# Minibinder design against a Geobacteraceae DUF3553 domain-containing protein

Target sequence, possibly one domain of the protein: MIVKRGSVVIHSVAKEWGVGKVVEVNEIRATIRFNDGIIRKIVSSHFRSLKPADPSSYLPAAKEVPPVKPRRRTASPKTKKPSL

Starting minibinder, 84 residues: SEEERRRRERRFIRRARRLLREALRRREGVDFPPDEPLEPPEIYAFLLPDPEGRLVAGDFEVRPLRGPGRFRLRIRSAREVRLQ

Co-folded model of the target and the binder:
């Protein structure tokens, strides 16, 4: 299949990961957010392990995973710049 | 039995870790991003043949260590692929 940003896919073997949505892709790899909440990367030589899936099966939508806004973490009042 | 399955899974994960390390070194089956800055931690999907020719699929975490080009790979999941 053709893997591009926004493609909704499922891993043909690891079905317990649920449906995933491609967040980013290049000639080397794709970054996919799966319904189990884990973002996984897959190298381009293994794209054949991905199969198209029903876009309505993808939960959550892209809004839920991207940070709504950059903001400080309250876990520690240090002056470090949080990544995220 | 459940214990036999768990023992088999543990042995399987140990072998997959060795294969992944070798594949990453030799760039077989899993392409490592060449010049991408590492961000902590990255999770990759993999699909590799083991030495017996069985396909193994799963995901693993790559975590940077101190020093350039140093990483730690930890298998998160692995399973044998049944073809048909």
């Amino acid at each position: 299949m053709i893997v591009k940003r926004g493609s909704v896919v499922i891993h043909s073997v690891a079905k317990e990961w649920g449906v995933g949505k491609v967040v980013e892709v290049n000639e080397i790899r794709a970054t996919i957010r799966f319904n189990d909440g884990i973002i996984r990367k897959i190298v381009s030589s293994h794209f054949r392990s991905l199969k198209p899936a029903d876009p309505s099966s993808y939960l959550p939508a892209a809004k839920e995973v991207p940070p709504v806004k950059p903001r400080r973490r309250t876990a520690s009042p240090k002056t470090k710049k949080p990544s995220l | 039995s459940e214990e036999e399955r768990r023992r088999r899974e543990r042995r399987f994960i140990r072998r997959a870790r060795r294969l992944l390390r070798e594949a990453l070194r030799r760039r077989e089956g899993v392409d490592f991003p060449p010049d991408e800055p590492l961000e902590p931690p990255e999770i990759y999907a993999f699909l590799l043949p083991d030495p017996e020719g069985r396909l193994v699929a799963g995901d693993f975490e790559v975590r940077p260590l101190r020093g350039p080009g140093r990483f730690r790979l930890r298998i998160r999941s692995a399973r044998e692929v049944r073809l048909q």

At the site, the binder's strand 2 pairs backbone to backbone with the strand carrying target K41. Nonpolar side chains cover target V13, W17 and I42, while salt bridges reach target E16, R29 and R40. All structures and outcomes here are model predictions, not measurements.

Residues belong to the binder unless marked as the target's. Each design applies script-chosen swaps to the baseline, the best design so far, and is compared with it.

1. R17→E/A57→V. R17 in helix 1 has no steady target contact, and A57 in strand 3 rests on target V13. The pair is predicted to favor binding and becomes the baseline. V57 stays on target V13, which L47 and R79 now also reach, while E17 remains free. Y44 gains packing on target R29, and D59 leaves target W17. Valine may fill the nonpolar patch better, though neither swap is tested alone.

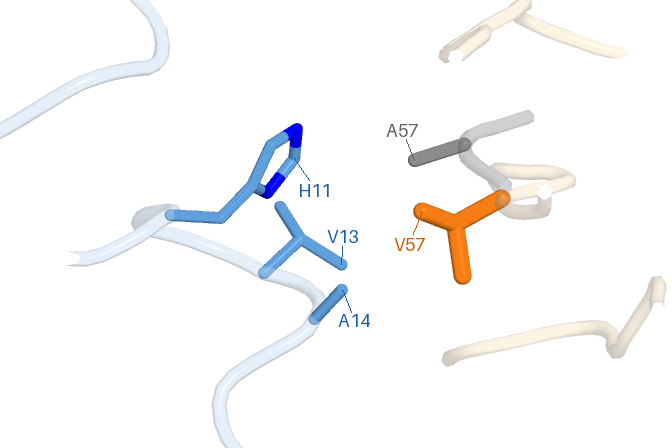
A57→V with target H11, V13 and A14, showing the old side chain in gray, the new in orange and the target's in blue. Here and below, any dashes link polar atoms that lie close in one sampled model; the description keeps to bonds found in a majority of the models.

2. R8→M/G29→A/E36→Y/I43→T. R8 has no partner, the G29 backbone hydrogen-bonds to target H46, E36 forms a salt bridge with target R29, and I43 touches target I38 and K41. Together the swaps seem to help predicted binding, and all are kept. Of those contacts, only position 43's backbone bond to target K41 survives, and Y44 stops packing on target R29. The pose shifts, bringing R6 to target E27 and I28, and E9 to target I28. This new grip by helix 1 may outweigh the losses.

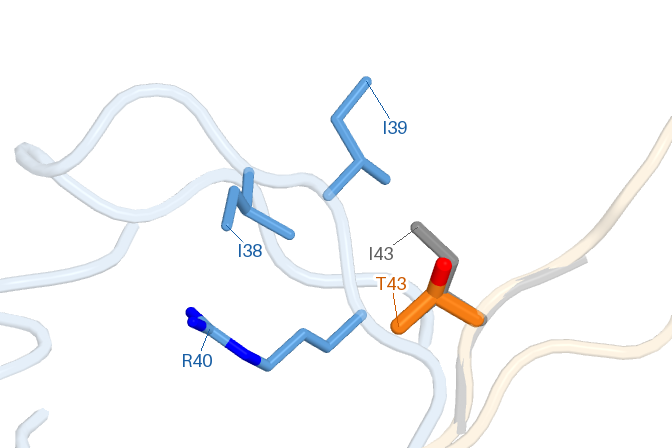
I43→T with target I38, I39 and R40.

3. E9→D. E9 in helix 1 lies against target I28 and pairs with target R29. The swap is expected to weaken binding and is dropped. In a shifted pose, D9 hydrogen-bonds to target S45 and Y44 to target R29, while R10 loses target E27 and I28. Aspartate keeps the charge but is one carbon shorter, probably too short for glutamate's contacts.

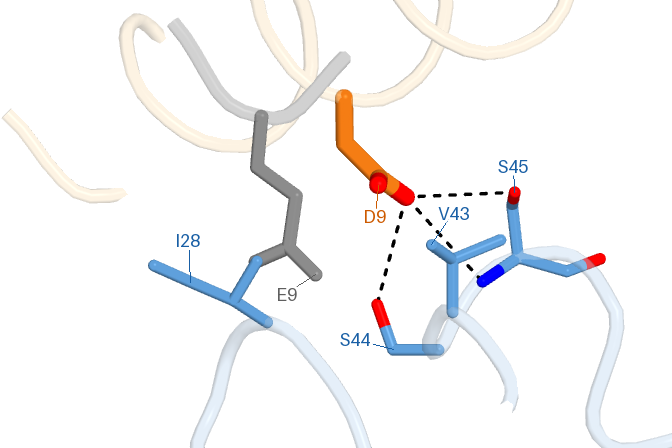
E9→D with target I28, V43, S44 and S45, the old binder overlaid on the new pose.

4. E42→W/L55→K. E42 in strand 2 lies against target K41, and L55 in strand 3 has no lasting contact. In predicted binding, this is a step backward from the baseline. Neither new residue engages the target, although D59 regains target W17. Removing an acid beside a target lysine may be the cost, but an effect of K55 cannot be excluded.

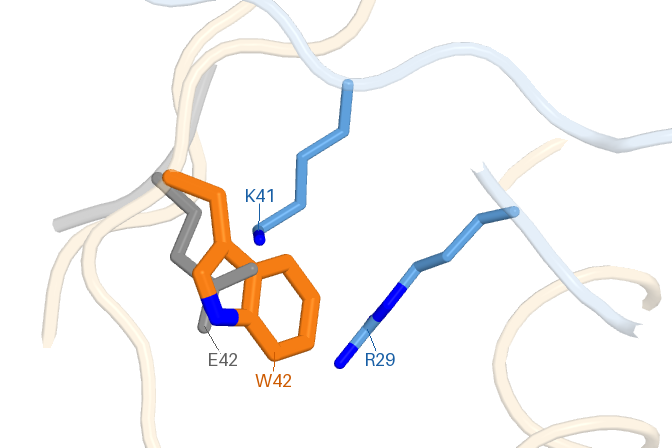
E42→W with target R29 and K41.

5. Y44→D. Y44 in strand 2 leans on target K41. Predicted affinity falls sharply, and the binder can no longer be placed reliably. The ring probably supports the strand pairing by covering the lysine's hydrocarbon stem, which a small acid cannot do despite its complementary charge.

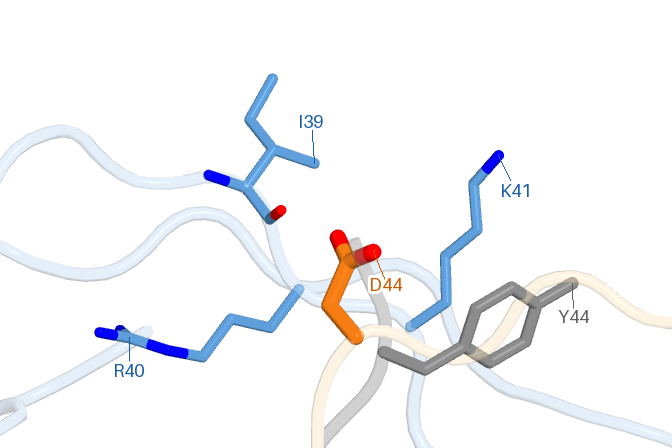
Y44→D with target I39, R40 and K41.

6. P34→F. P34 sits in a loop with no steady target contact. The swap is predicted to favor binding and joins the baseline. F34 has no target partner either, so contacts do not explain the gain.

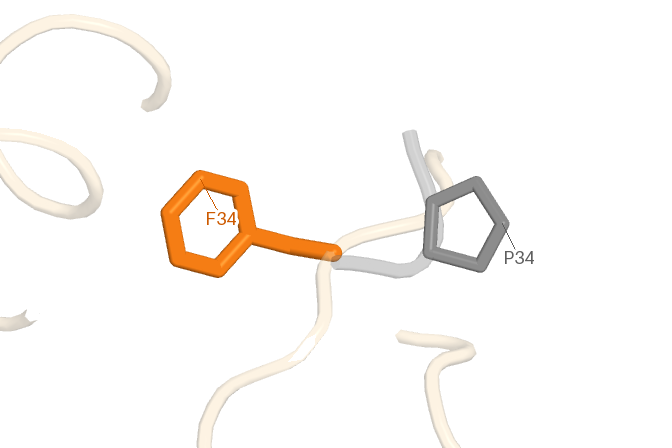
P34→F, with no target residue close enough to draw.

7. E52→R/R82→P. Both are loop residues that do not engage the target. The pair seems to help computed binding and is carried forward. R52 and P82 also stay out of the interface, leaving the cause, and each swap's share in it, unknown.

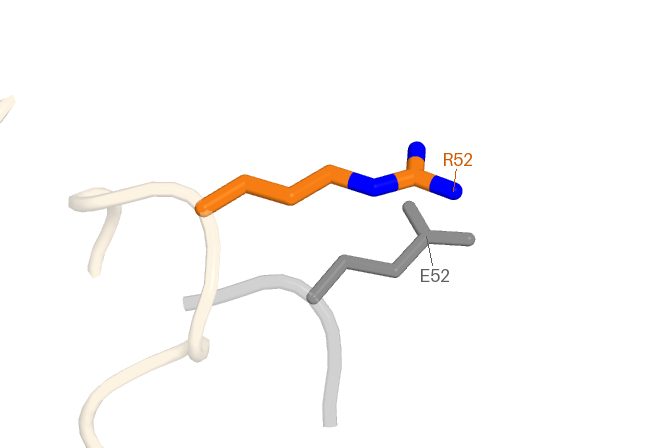
E52→R, the old binder overlaid on the new pose, with no target residue nearby.

8. P40→G/T43→I/V57→I/S77→R. T43 bonds through its backbone to target K41, V57 touches target V13, and P40 and S77 have no partners. The set is expected to leave binding as is, so the baseline stays. I43 adds packing on target I38, I57 extends to target A14 and W17, and G40 remains free. R77 puts a positive charge near target R40, and that repulsion may cancel the extra packing.

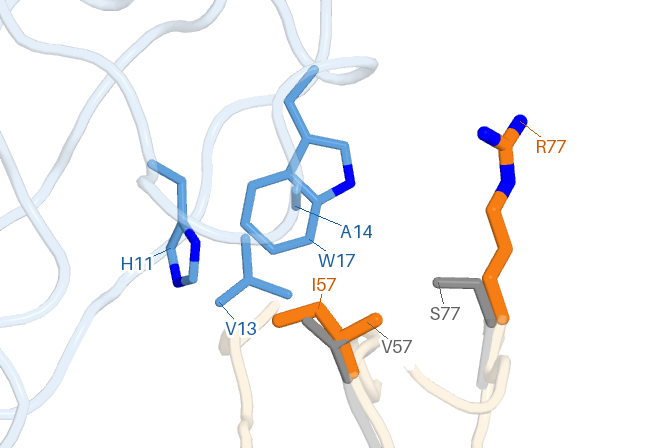
V57→I/S77→R with target H11, V13, A14 and W17, the old binder overlaid on the new pose.

9. R6→K/E9→D/L47→Y/D59→L. R6, E9 and D59 form salt bridges with target E27, R29 and R40 respectively, and L47 covers target V13. In modelled binding, this is a large step backward, with no dependable pose. E9→D is already unfavorable alone. Altering two more bridging residues and putting a bulky ring beside target V13 plausibly deepens the loss.

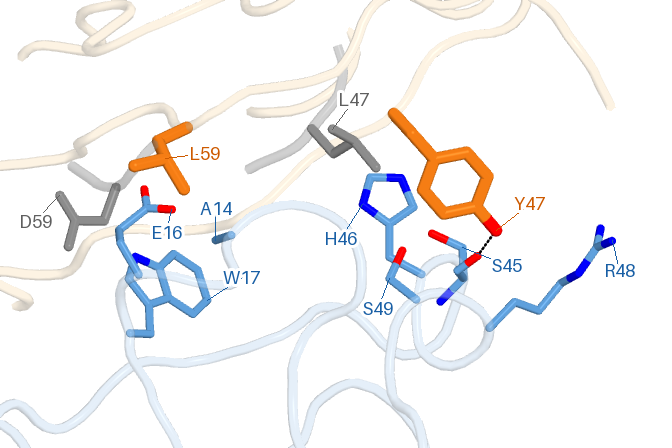
L47→Y/D59→L with target residues including A14, E16, W17 and H46.

10. E28→R/Y36→F. Neither loop residue holds a target contact. Predicted affinity is about level, and the baseline stands. The replacements find no partners, which suggests that the charge at 28 and the hydroxyl at 36 matter little.

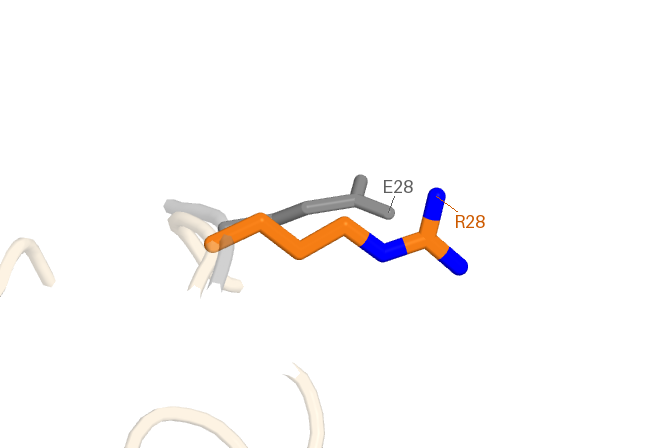
E28→R, with no target residue within drawing range.

11. E9→R/V57→F/R76→L/R79→M. E9 meets target I28 and R29, V57 rests on target V13, and R76 grazes target I38. R79 pairs with target E16 and hydrogen-bonds to the backbone of target V13. These swaps in the binding region are predicted to strongly disfavor binding. No reliable pose emerges. Possible causes include R9 repelling target R29, F57 crowding its patch and M79 lacking arginine's polar contacts.

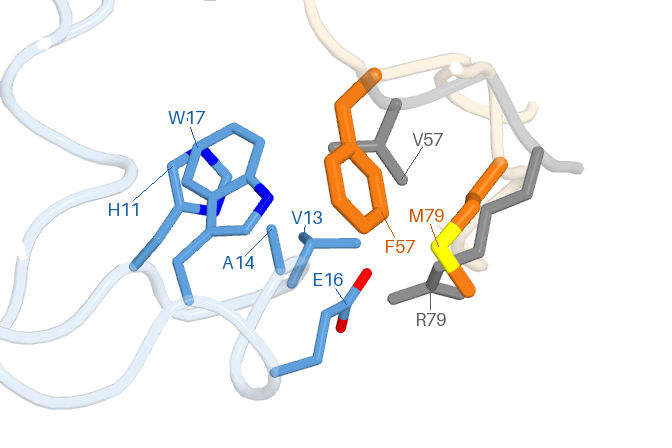
V57→F/R79→M with target residues including V13, E16 and W17, the variant overlaid on the earlier pose.

12. A45→D/D59→Q. A45 tucks against target W17 and I42 and shares a backbone bond with target K41, while D59 pairs with target R40. The swaps seem to hurt predicted binding badly, and the binder's placement becomes uncertain. Burying an acid against nonpolar residues is probably costly, and neutral glutamine cannot keep the salt bridge. The two effects are not separated.

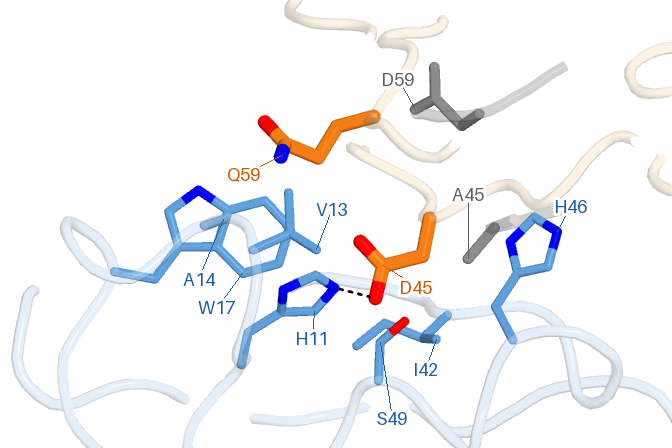
A45→D/D59→Q with target residues including V13, W17 and I42.

13. L83→P. L83 lies in the C-terminal loop without a steady target contact. The swap is expected to leave binding much as it is and is not kept. P83 is also unengaged, so this end can probably accept a stiffer backbone.

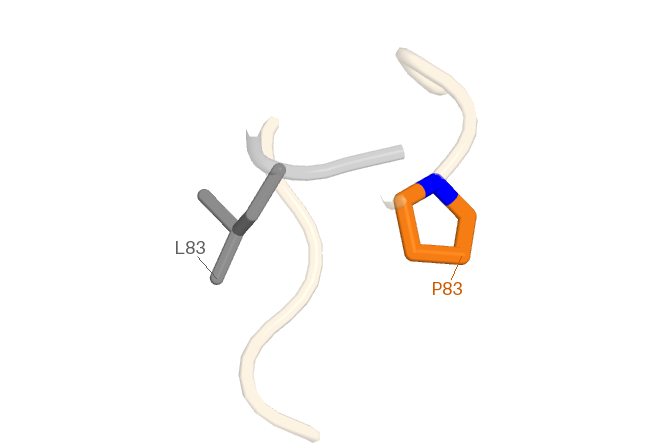
L83→P, the old binder overlaid on the new pose, with no target residue nearby.

14. D35→N. D35 is a loop residue with no target partner. In predicted binding, the swap is neither a gain nor a loss, and the baseline stays. N35 makes no contact either, so the charge appears dispensable.

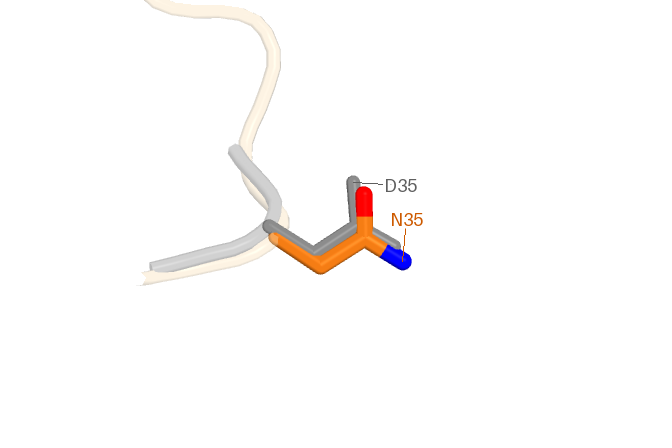
D35→N, with no target residue near enough to show.

15. E9→L/L47→F/V57→D/R79→G. E9 and R79 form salt bridges with target R29 and E16 respectively, while L47 and V57 cover target V13. Computed affinity drops steeply, leaving no trustworthy pose. The set removes both bridging side chains and puts a charge and a larger ring at a nonpolar patch, any of which could contribute.

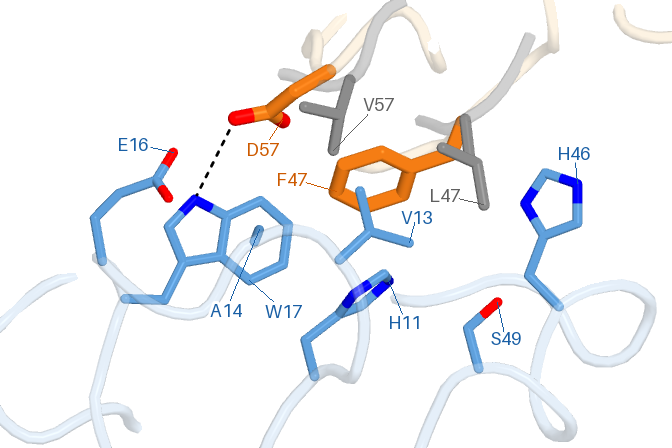
L47→F/V57→D with target residues including V13, A14 and W17.

16. T43→I/V57→L. T43 shares a backbone bond with target K41, and V57 sits on target V13. This interface pair is predicted to disfavor binding heavily. I43 keeps the bond, but L57 moves to target A14 and W17. A45 loses target I42 and L47 loses target V13, while F46 reaches target V43 and the L47 backbone bonds to target H46. Since I43 is tolerated in design 8, leucine is the likelier cause. It branches farther from the backbone than valine or isoleucine and may displace the neighboring packing.

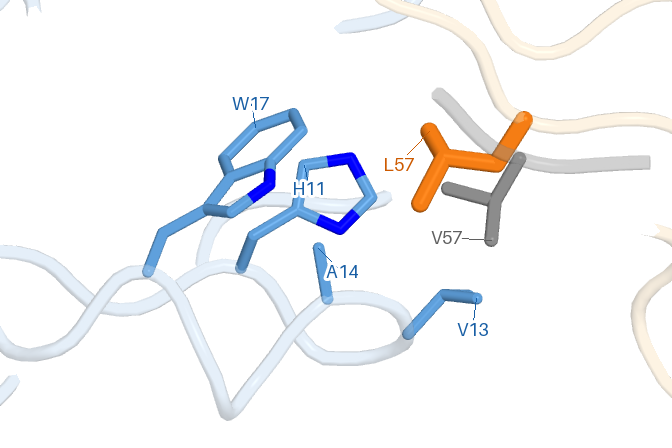
V57→L with target H11, V13, A14 and W17.

17. R10→N. R10 in helix 1 touches target I28. The swap seems not to matter for predicted binding and is not adopted. N10 keeps that contact, and E9 gains a salt bridge with target K41. The packing here apparently needs neither arginine's length nor its charge.

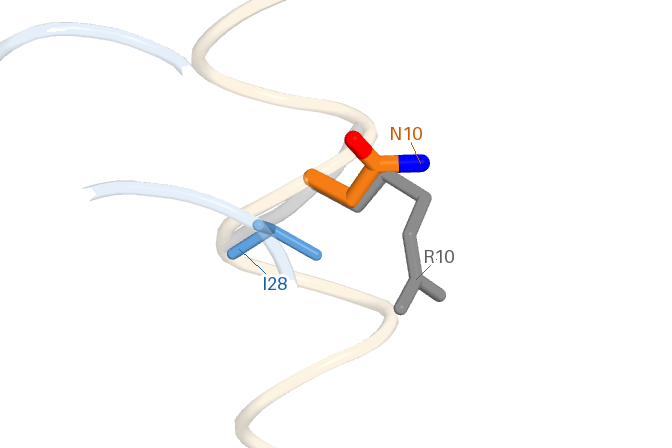
R10→N with target I28, the old binder overlaid on the new pose.

18. E42→R/A45→R. E42 forms a salt bridge with target K41, and A45 bonds to that lysine's backbone while nestling against target W17 and I42. The pair is expected to weaken binding greatly, and no convincing pose remains. R42 would face a like charge, and R45 is probably too large and polar for alanine's space. Either could disrupt the strand pairing.

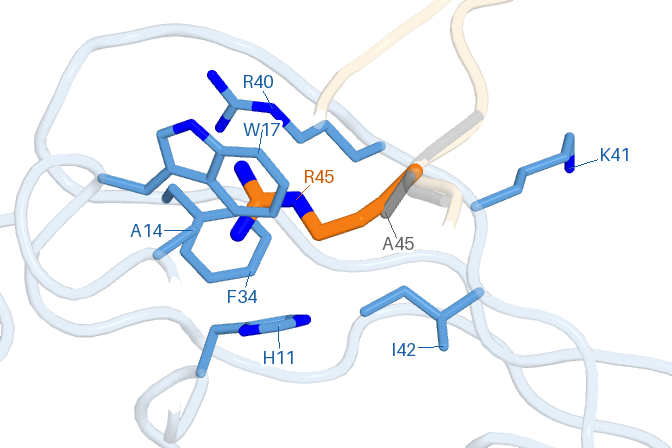
A45→R with target residues including W17, K41 and I42, the variant overlaid on the earlier pose.

19. Y36→F/L83→P. Both loop positions lack steady target contacts. In modelled binding, the pair neither gains nor loses ground, so the baseline stands. The new residues also stay off the target, consistent with designs 10 and 13.

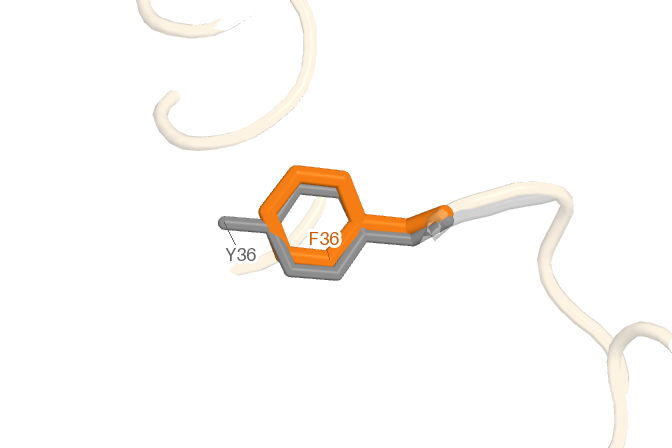
Y36→F, with no target residue close enough to draw.

The best overall is design 7, which carries R8→M/R17→E/G29→A/P34→F/E36→Y/I43→T/E52→R/A57→V/R82→P. It is predicted to bind far better than the start, with a confidently modelled interface.

Final sequence: SEEERRRMERRFIRRAERLLREALRRREAVDFPFDYPLEPPETYAFLLPDPRGRLVVGDFEVRPLRGPGRFRLRIRSAREVPLQ

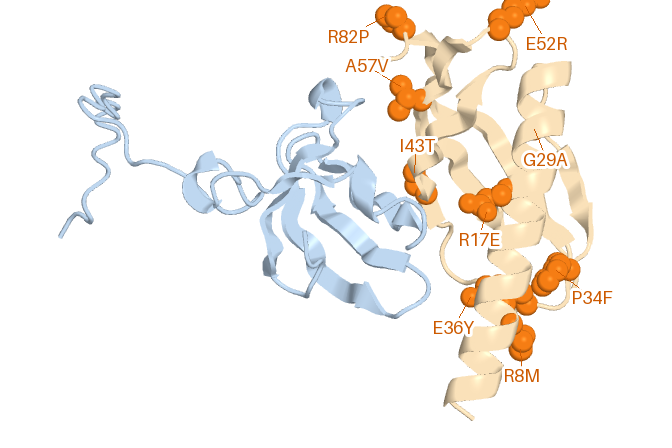
The whole final complex, with the target in pale blue, the binder in pale orange and side chains that differ from the start as orange spheres.

The predictions favor a binder whose strand 2 pairs with target K41 through the backbones of positions 43 and 45. Along that strand they prefer an acid at 42, tyrosine over aspartate at 44, and a small nonpolar residue at 45 against target W17 and I42. Target V13 is best covered by L47, V81 and a beta-branched residue at 57, where valine is retained and isoleucine appears tolerable.

Around this center, the favored charges complement the target's: R6 for target E27, E9 for target R29, D59 for target R40 and R79 for target E16. Only position 9 among these is tested alone, and it prefers glutamate to the shorter aspartate. Helix 1 also lies across target I28 and sets I13 against target V43.

The predictions argue against charge or bulk at 45, against leucine, phenylalanine or aspartate at 57, and against removing or reversing the bridging charges, although that evidence comes from combined swaps. Loop positions 28, 35, 36 and 83 tolerate the replacements tried, while the predicted gains from P34→F and E52→R/R82→P show that residues outside the interface can still matter.